# Shaping a helical minibinder against a chemotaxis protein

A lone tyrosine, with an arginine beside it, marks a binding site otherwise made largely of strand residues, many of them small or hydrophobic. The site belongs to a chemotaxis signal transduction protein from Halapricum desulfuricans, and the sequence used here may be one domain of it. All structures and binding effects described here were computed, and none was measured.

Target sequence: MTQAGPSAAVLTFTLGEEWCCVEISRIRGVVKHESVTPTSEGPPQVVGTMEYRGEETPVVDPGSVIKAADSQDADHVIIFEQEGQQVGWLVDRAHEVTTVPDPEVDPVTDNEYVHGVIGERLWVEPRRVNDVITDTGS

Starting binder, 88 residues: NPQFYKLYKKLKKFNKELQLLFEQFMKKVEKAIEKGNVEEFTEAFGEFMNEFFKEMLKNGDDDNEDGIEFLKDMYKLYKKMLKILKNQ

Here is the predicted structure of the unmutated complex.
Amino acid sequence: MTQAGPSAAVLTFTLGEEWCCVEISRIRGVVKHESVTPTSEGPPQVVGTMEYRGEETPVVDPGSVIKAADSQDADHVIIFEQEGQQVGWLVDRAHEVTTVPDPEVDPVTDNEYVHGVIGERLWVEPRRVNDVITDTGS
Amino acid sequence: NPQFYKLYKKLKKFNKELQLLFEQFMKKVEKAIEKGNVEEFTEAFGEFMNEFFKEMLKNGDDDNEDGIEFLKDMYKLYKKMLKILKNQ
Repeated sequence: MTQAGPSAAVLTFTLGEEWCCVEISRIRGVVKHESVTPTSEGPPQVVGTMEYRGEETPVVDPGSVIKAADSQDADHVIIFEQEGQQVGWLVDRAHEVTTVPDPEVDPVTDNEYVHGVIGERLWVEPRRVNDVITDTGS
Repeated sequence: NPQFYKLYKKLKKFNKELQLLFEQFMKKVEKAIEKGNVEEFTEAFGEFMNEFFKEMLKNGDDDNEDGIEFLKDMYKLYKKMLKILKNQ
């Protein structure tokens, strides 16, 4: 059993039947999926685009990158910003925010997109997921 | 506490039920600090932040940006006060 790090506040979300979380410090917004314009052009991870805060924002299916369950009935988009670029994640549902004062992080091997497991939730590293768009889309 | 009143003012633009929940939250935090109880302190913040998030999602797209920023402000306050409480 591995413990790590200082306290965290995480947003819990689902991808199919998979429960995931991400630190709230990494997100810029949570919006309904209906603002997404679908596209079949470009990299397979990009499922559409949307306008967020005046910027055209690529929307990706993070399940396809993490190799978790597919997003089938998406309700929300989680917006990230990194290095001046916005990326949206199409997720089935954003559920809750929790504080985790001394997280017990169970290790995960062979998945570079996940820090570990906290309370049966995959703790995702959004930078690595979002980097796939720039690396594979070129 | 001036940081709580600053957050309370921001909260007023969201809805009245959240204002009542915030007042209950402040009382729980005050009691936890008086006891020096880190677990009750953390629980009070987590419970309110989660209730805020749930109400934010009910109101749709208009509250997403300001709501997430409010949660980040709440978490910053939590970390600051937690450090003080643990170092007492």

The starting binder met the target through its third and fourth helices and the loop between them. Helix 3 laid M49, N50 and F53 against target V97, and L57 against target V30. Binder N64 and E65 reached target Y52 and R53, respectively. Farther along helix 4, I68, L71, K72 and Y75 followed the target from G29 past I24 to A8. Every mutation below is in the binder, and each round was built on, and compared with, the best design so far.

## Round 1: E65I+L71Q

E65I+L71Q was predicted to impair binding. In helix 4, E65 had formed a salt bridge with target R53, but isoleucine made no lasting contact, and binder D66 took over the bridge. Glutamine at 71 only grazed target I24, where leucine had packed. Binder N50 also lost its hydrogen bond to the target V97 backbone. Either mutation could have been responsible, and both were dropped.

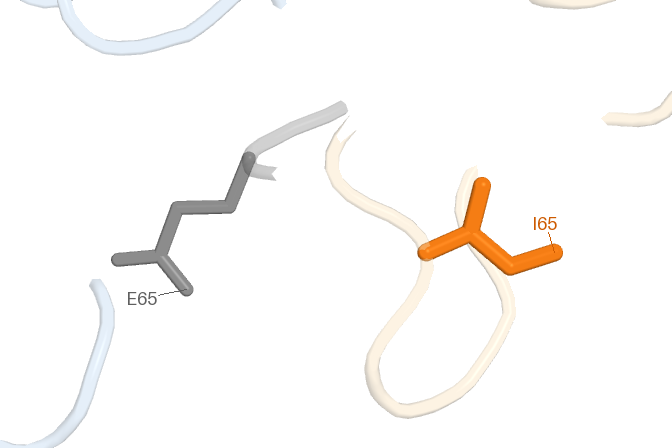
E65I, with the old binder laid onto the new pose and no target residue near enough to draw; close-ups show old side chains in gray, new ones in orange and target residues in blue. In every panel, a dashed line is a polar contact in that particular model; the discussion ignores those that don't recur across predictions.

## Round 2: L71T+Y75W

This pair was predicted to impair binding severely. Threonine still packed on target I24 and added V97. Tryptophan reached target V97 and T99 but gave up tyrosine's hydrogen bonds to the target S7 and A8 backbone, and binder N50's backbone bond disappeared again. The larger ring may have fitted poorly, though its effect was not isolated.

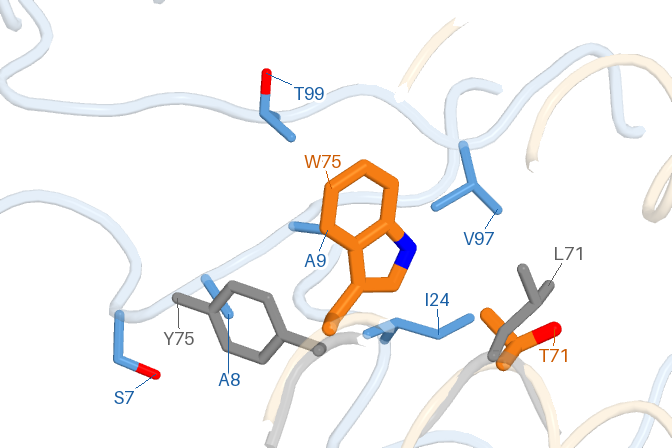
L71T+Y75W with target S7, A8, A9, I24, V97 and T99.

## Round 3: K54M+N64Y

Predicted binding stayed about the same with K54M+N64Y, so the starting design remained in place. Position 54 in helix 3 only brushed target H95 as either residue. In the loop, tyrosine lost asparagine's packing on target V30 and hydrogen bond to target Y52, suggesting that those contacts were dispensable.

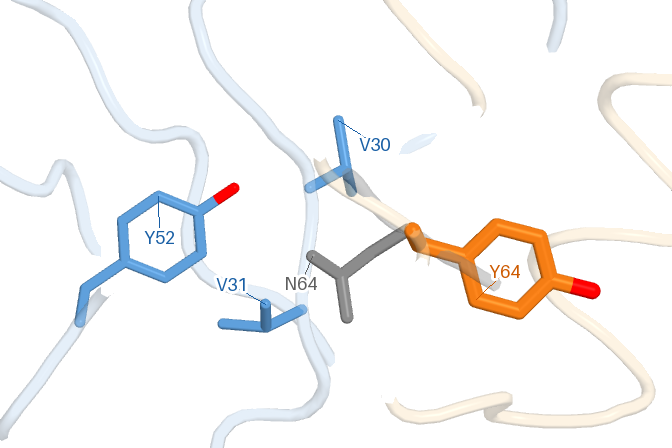
N64Y with target V30, V31 and Y52.

## Round 4: L57R+Y75F

L57R+Y75F was predicted to impair binding sharply. No reliable pose emerged, so the new contacts could not be read. Arginine put a charge where leucine had covered hydrophobic target V30, while phenylalanine removed the hydroxyl near the target S7 and A8 backbone. This round alone could not separate the two.

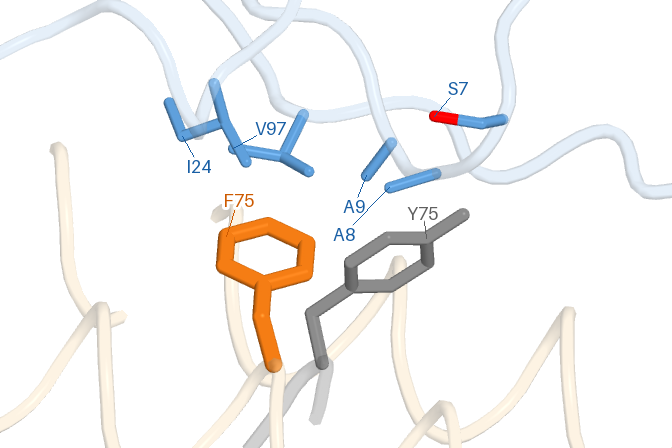
Y75F with target S7, A8, A9, I24 and V97.

## Round 5: I68L+K72P

A large loss of predicted binding followed I68L+K72P. The binder shifted, taking position 68 from target I27, R28 and G29 over to Y52 and R53. Proline lost lysine's packing on target S25 and hydrogen bond to the target I27 backbone. Because proline lacks the amide hydrogen that a helix needs, distortion of helix 4 is a plausible cause.

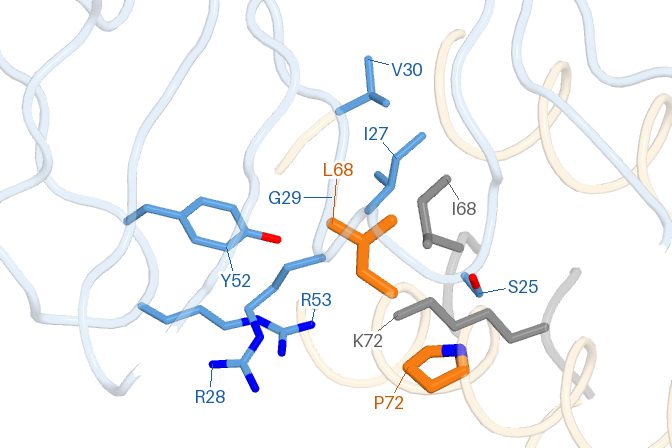
I68L+K72P with target S25, I27, R28, G29, Y52 and R53.

## Round 6: L71Q+Y75R

Together, these mutations were predicted to impair binding greatly. The complex could not be modelled with confidence. Both placed polar side chains against a greasy patch, around target I24 and A9, and burying such groups without partners is usually costly.

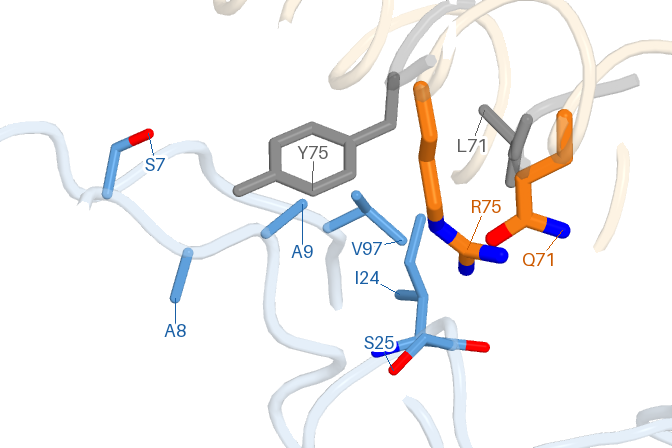
L71Q+Y75R, laid onto the earlier design's pose, with target S7, A8, A9, I24 and V97.

## Round 7: N50R+K72F

The prediction for N50R+K72F was impaired binding. Arginine traded asparagine's hydrogen bond to the target V97 backbone for packing on target T98. Phenylalanine lay against target I24 and S25, but its side chain could not donate lysine's hydrogen bond to target I27. Binder T42 also left target P101. The starting design was still the best so far.

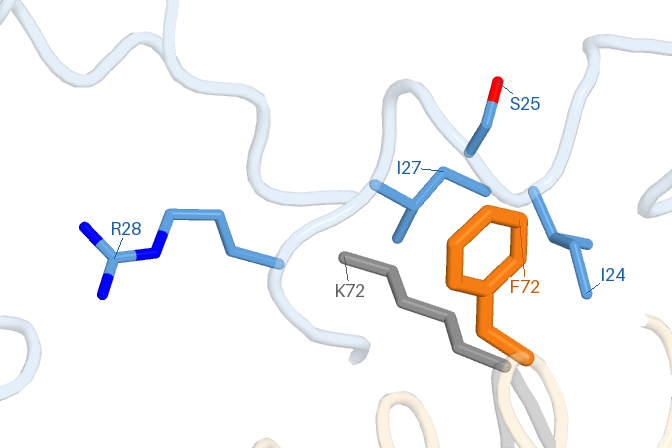
K72F with target I24, S25, I27 and R28.

## Round 8: E65S+Y75F

E65S+Y75F was predicted to improve binding, and it became the best design so far. Serine hydrogen-bonded to target R53 and, through a backbone bond, to Y52, while binder D63 took up the salt bridge with R53. Phenylalanine lost tyrosine's hydrogen bonds but packed on target S7, A8, A9 and T99. Credit could not be divided, but the hydroxyl was evidently not essential, which points to L57R as the likelier problem in round 4.

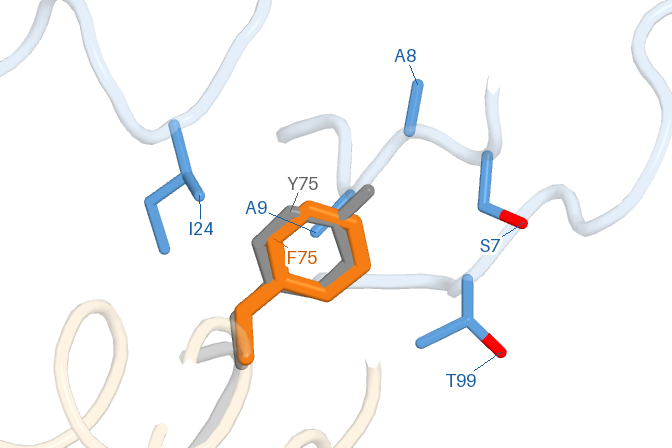
Y75F with target S7, A8, A9, I24 and T99.

## Round 9: D61N+Y78F

These mutations left predicted binding essentially unchanged and were not kept. Loop residue 61 went from no lasting contact to skimming target V31. In helix 4, phenylalanine at 78 packed on target P101, which tyrosine had only brushed, but binder F75 lost target T99. The gain and loss may have cancelled.

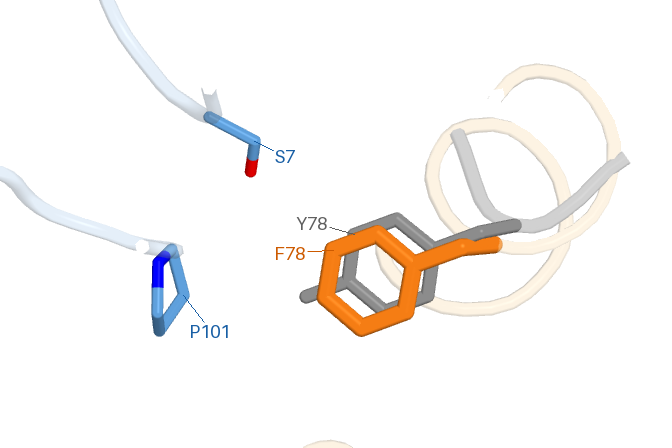
Y78F with target S7 and P101.

## Round 10: D63E+K72L

With D63E+K72L, binding was predicted to weaken. The longer glutamate packed on target Y52 and R53 but exchanged the salt bridge for a hydrogen bond to the R53 backbone. Leucine, like phenylalanine in round 7, touched target I24 and S25 without bonding to I27. Extra packing apparently did not repay the lost polar interactions.

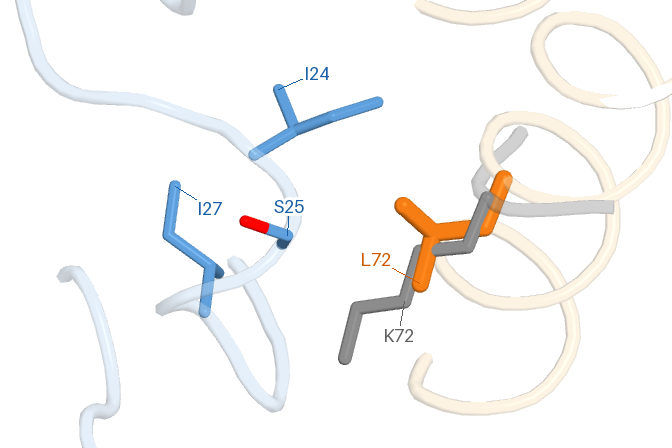
K72L with target I24, S25 and I27.

## Round 11: Y8K+L71M

Y8K+L71M was predicted to impair binding heavily. Position 8, in helix 1, had no stable target contact before or after. Methionine packed on target I24 and V97, which leucine now only grazed, while binder D63 lost its salt bridge and F75 lost target T99. These contacts hardly explain so large a drop; losing the tyrosine may have disturbed the binder's own fold.

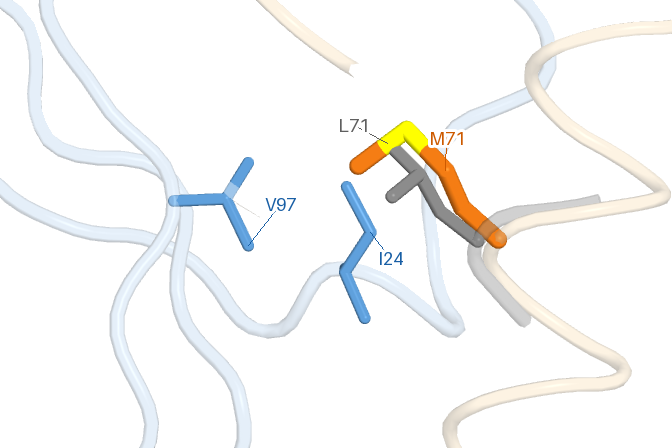
L71M with target I24 and V97.

## Round 12: L57F+N64E

This combination was predicted to impair binding. Phenylalanine kept leucine's partners, target V30 and H76. Glutamate lost the hydrogen bond that N64 had been making to the target V30 backbone, and binder D63 and S65 loosened their hold on target R53. Either the bulkier ring or the extra charge may have unsettled the loop.

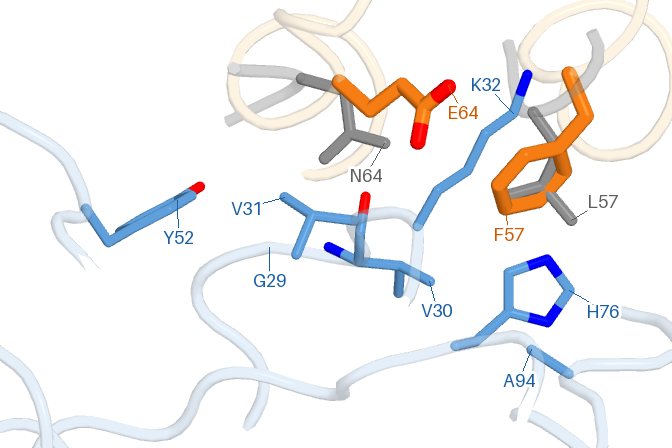
L57F+N64E with target V30, V31, K32, Y52 and H76.

## Round 13: D61E+S65Q

D61E+S65Q made no appreciable difference to predicted binding and was set aside. Glutamate at 61 scarcely reached target V31. Glutamine at 65 kept a hydrogen bond to target R53 and added packing on R28, but lost the backbone bond with Y52. Position 65 thus seemed to accept neutral polar side chains of different lengths.

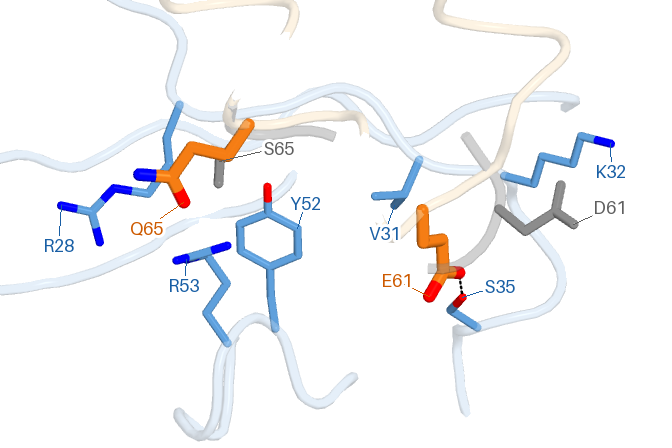
D61E+S65Q with target R28, V31, Y52 and R53.

## Round 14: N50R+N64R

Predicted binding held roughly level with N50R+N64R, and the round 8 design stayed. The arginines lost the hydrogen bonds to the target V97 and V30 backbone. Binder D66 replaced D63 opposite target R53, and binder D61 packed on target V31, perhaps compensating. Since N50R was tolerated here, K72F became the stronger suspect in round 7.

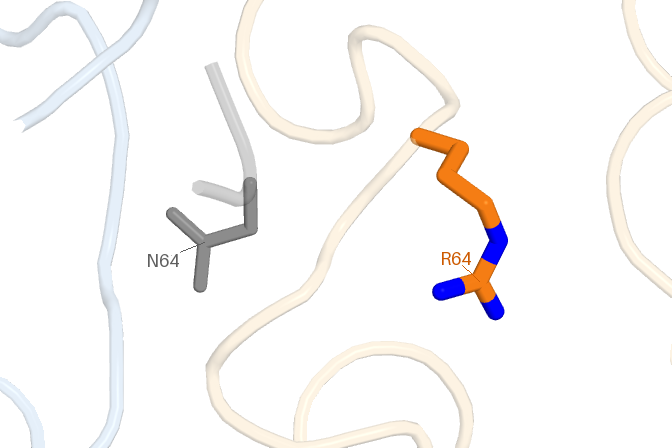
N64R, with the old binder laid onto the new pose and no target residue close enough to draw.

## Round 15: N64T+F75L

The pair N64T+F75L was predicted to improve binding and was carried forward. Threonine, with both a hydroxyl and a methyl group, kept the hydrogen bond to the target V30 backbone, packed on V30 and added a backbone bond with target Y52. Leucine held target A8 and A9 while releasing S7 and T99, and binder M49 regained target V97. Neither mutation was isolated, but position 75 evidently did not need a ring.

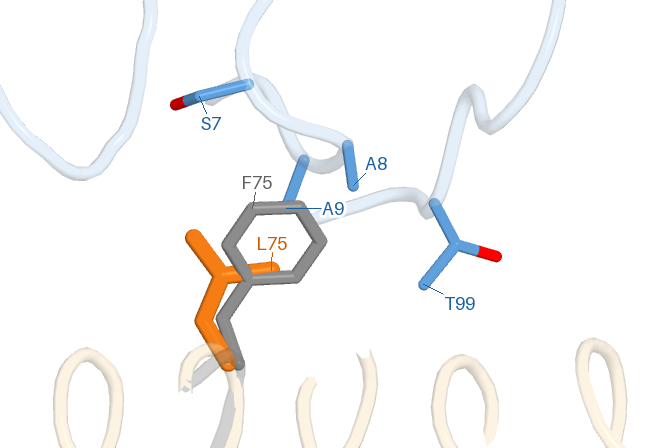
F75L with target S7, A8, A9 and T99.

## Round 16: D66A+I68M

Predicted binding improved with D66A+I68M, making this the best design so far. Position 66 had no lasting target contact as either residue, and methionine covered the same target I27, R28 and G29 as isoleucine. Binder F53 gained target V30, and binder S65 moved a hydrogen bond from target R53 to Y52. The contacts offer only a partial explanation; alanine and methionine both favor helices and may have steadied helix 4.

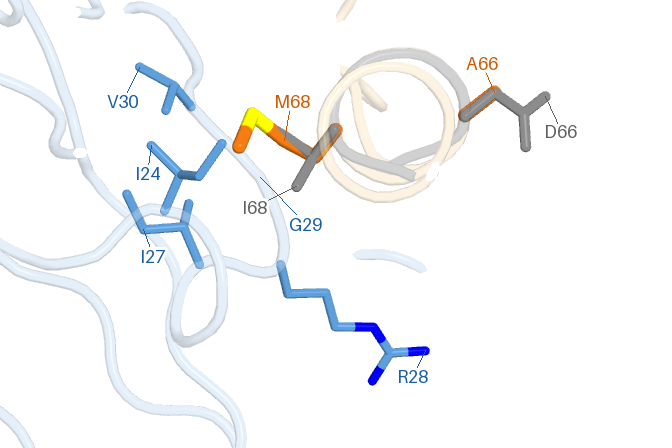
D66A+I68M with target I24, I27, R28, G29 and V30.

## Round 17: F53H+L57I

F53H+L57I was predicted to impair binding badly. In helix 3, F53 had packed on target L11, V30, A94, E96 and V97. Histidine retained only L11 and V97, though it hydrogen-bonded to the target H95 backbone. Isoleucine lost target H76, and binder D63 let go of target Y52 and R53. A smaller, more polar ring probably filled this hydrophobic site less well.

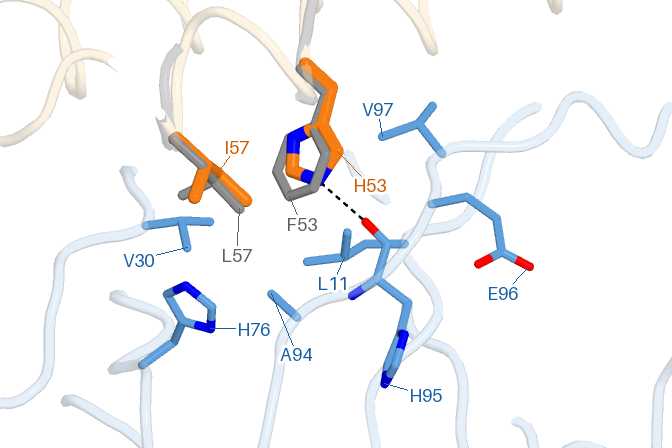
F53H+L57I with target L11, V30, H76, A94, H95, E96 and V97.

## Round 18: F53W+D61I

These mutations were predicted to impair binding and were not adopted. Tryptophan kept most of phenylalanine's partners and bonded to the target H95 backbone, but lost target A94. Isoleucine at 61 packed on target V31. Meanwhile, binder M49 came off target V97 and L57 off target H76, suggesting that the larger ring displaced its neighbors.

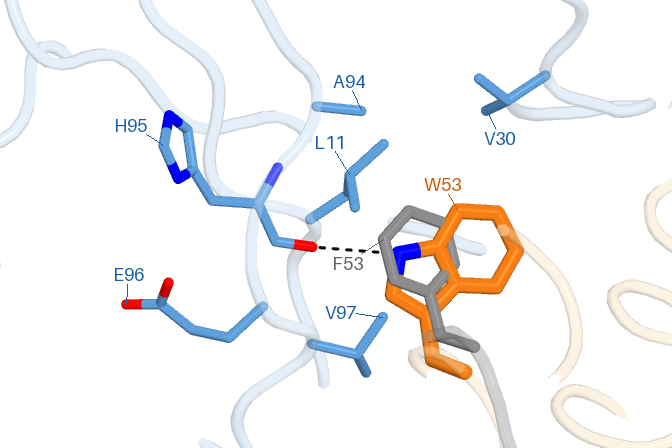
F53W with target L11, V30, A94, H95, E96 and V97.

## The final design and what the target wants

The best design overall came from round 16. It differed from the start by N64T+E65S+D66A+I68M+Y75L and was predicted to bind far better, with a confidently modelled interface.

Final binder: NPQFYKLYKKLKKFNKELQLLFEQFMKKVEKAIEKGNVEEFTEAFGEFMNEFFKEMLKNGDDDTSAGMEFLKDMLKLYKKMLKILKNQ

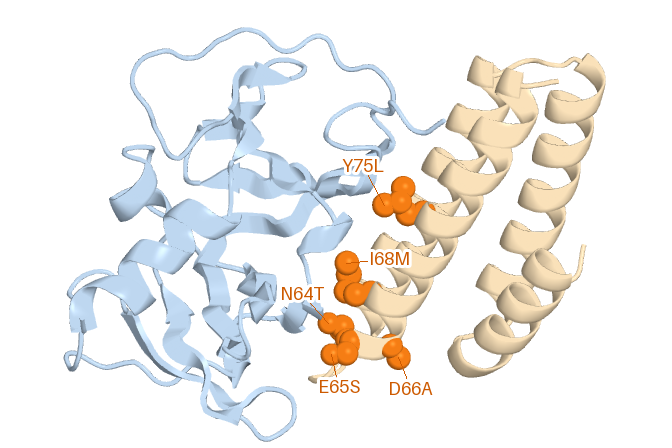
The whole final complex, with the target in pale blue, the binder in pale orange and side chains that differ from the start as orange spheres.

Because mutations came in pairs, the preferences at single positions are inferences. On helix 3, the predictions favored hydrophobic packing: binder F53 among target L11, V30, A94 and V97, flanked by M49 on target V97 and L57 on target V30 and H76. Binder N50's bond to the target V97 backbone appeared more negotiable.

Around target Y52 and R53, they favored short polar side chains: aspartate at binder 63 for the salt bridge, threonine at 64, which also gripped target V30, and serine or the longer glutamine at 65. Along helix 4, they favored alanine at 66, methionine at 68 over target I27 to G29, leucine at 71, lysine at 72 to bond to the target I27 backbone, and leucine at 75 against target A9 and I24.

The predictions argued against arginine at binder 57 or 75, proline or hydrophobic residues at 72, and histidine or tryptophan at 53. Every variant that replaced binder F53, L57, L71 or K72 was predicted to bind worse, even when it made new contacts.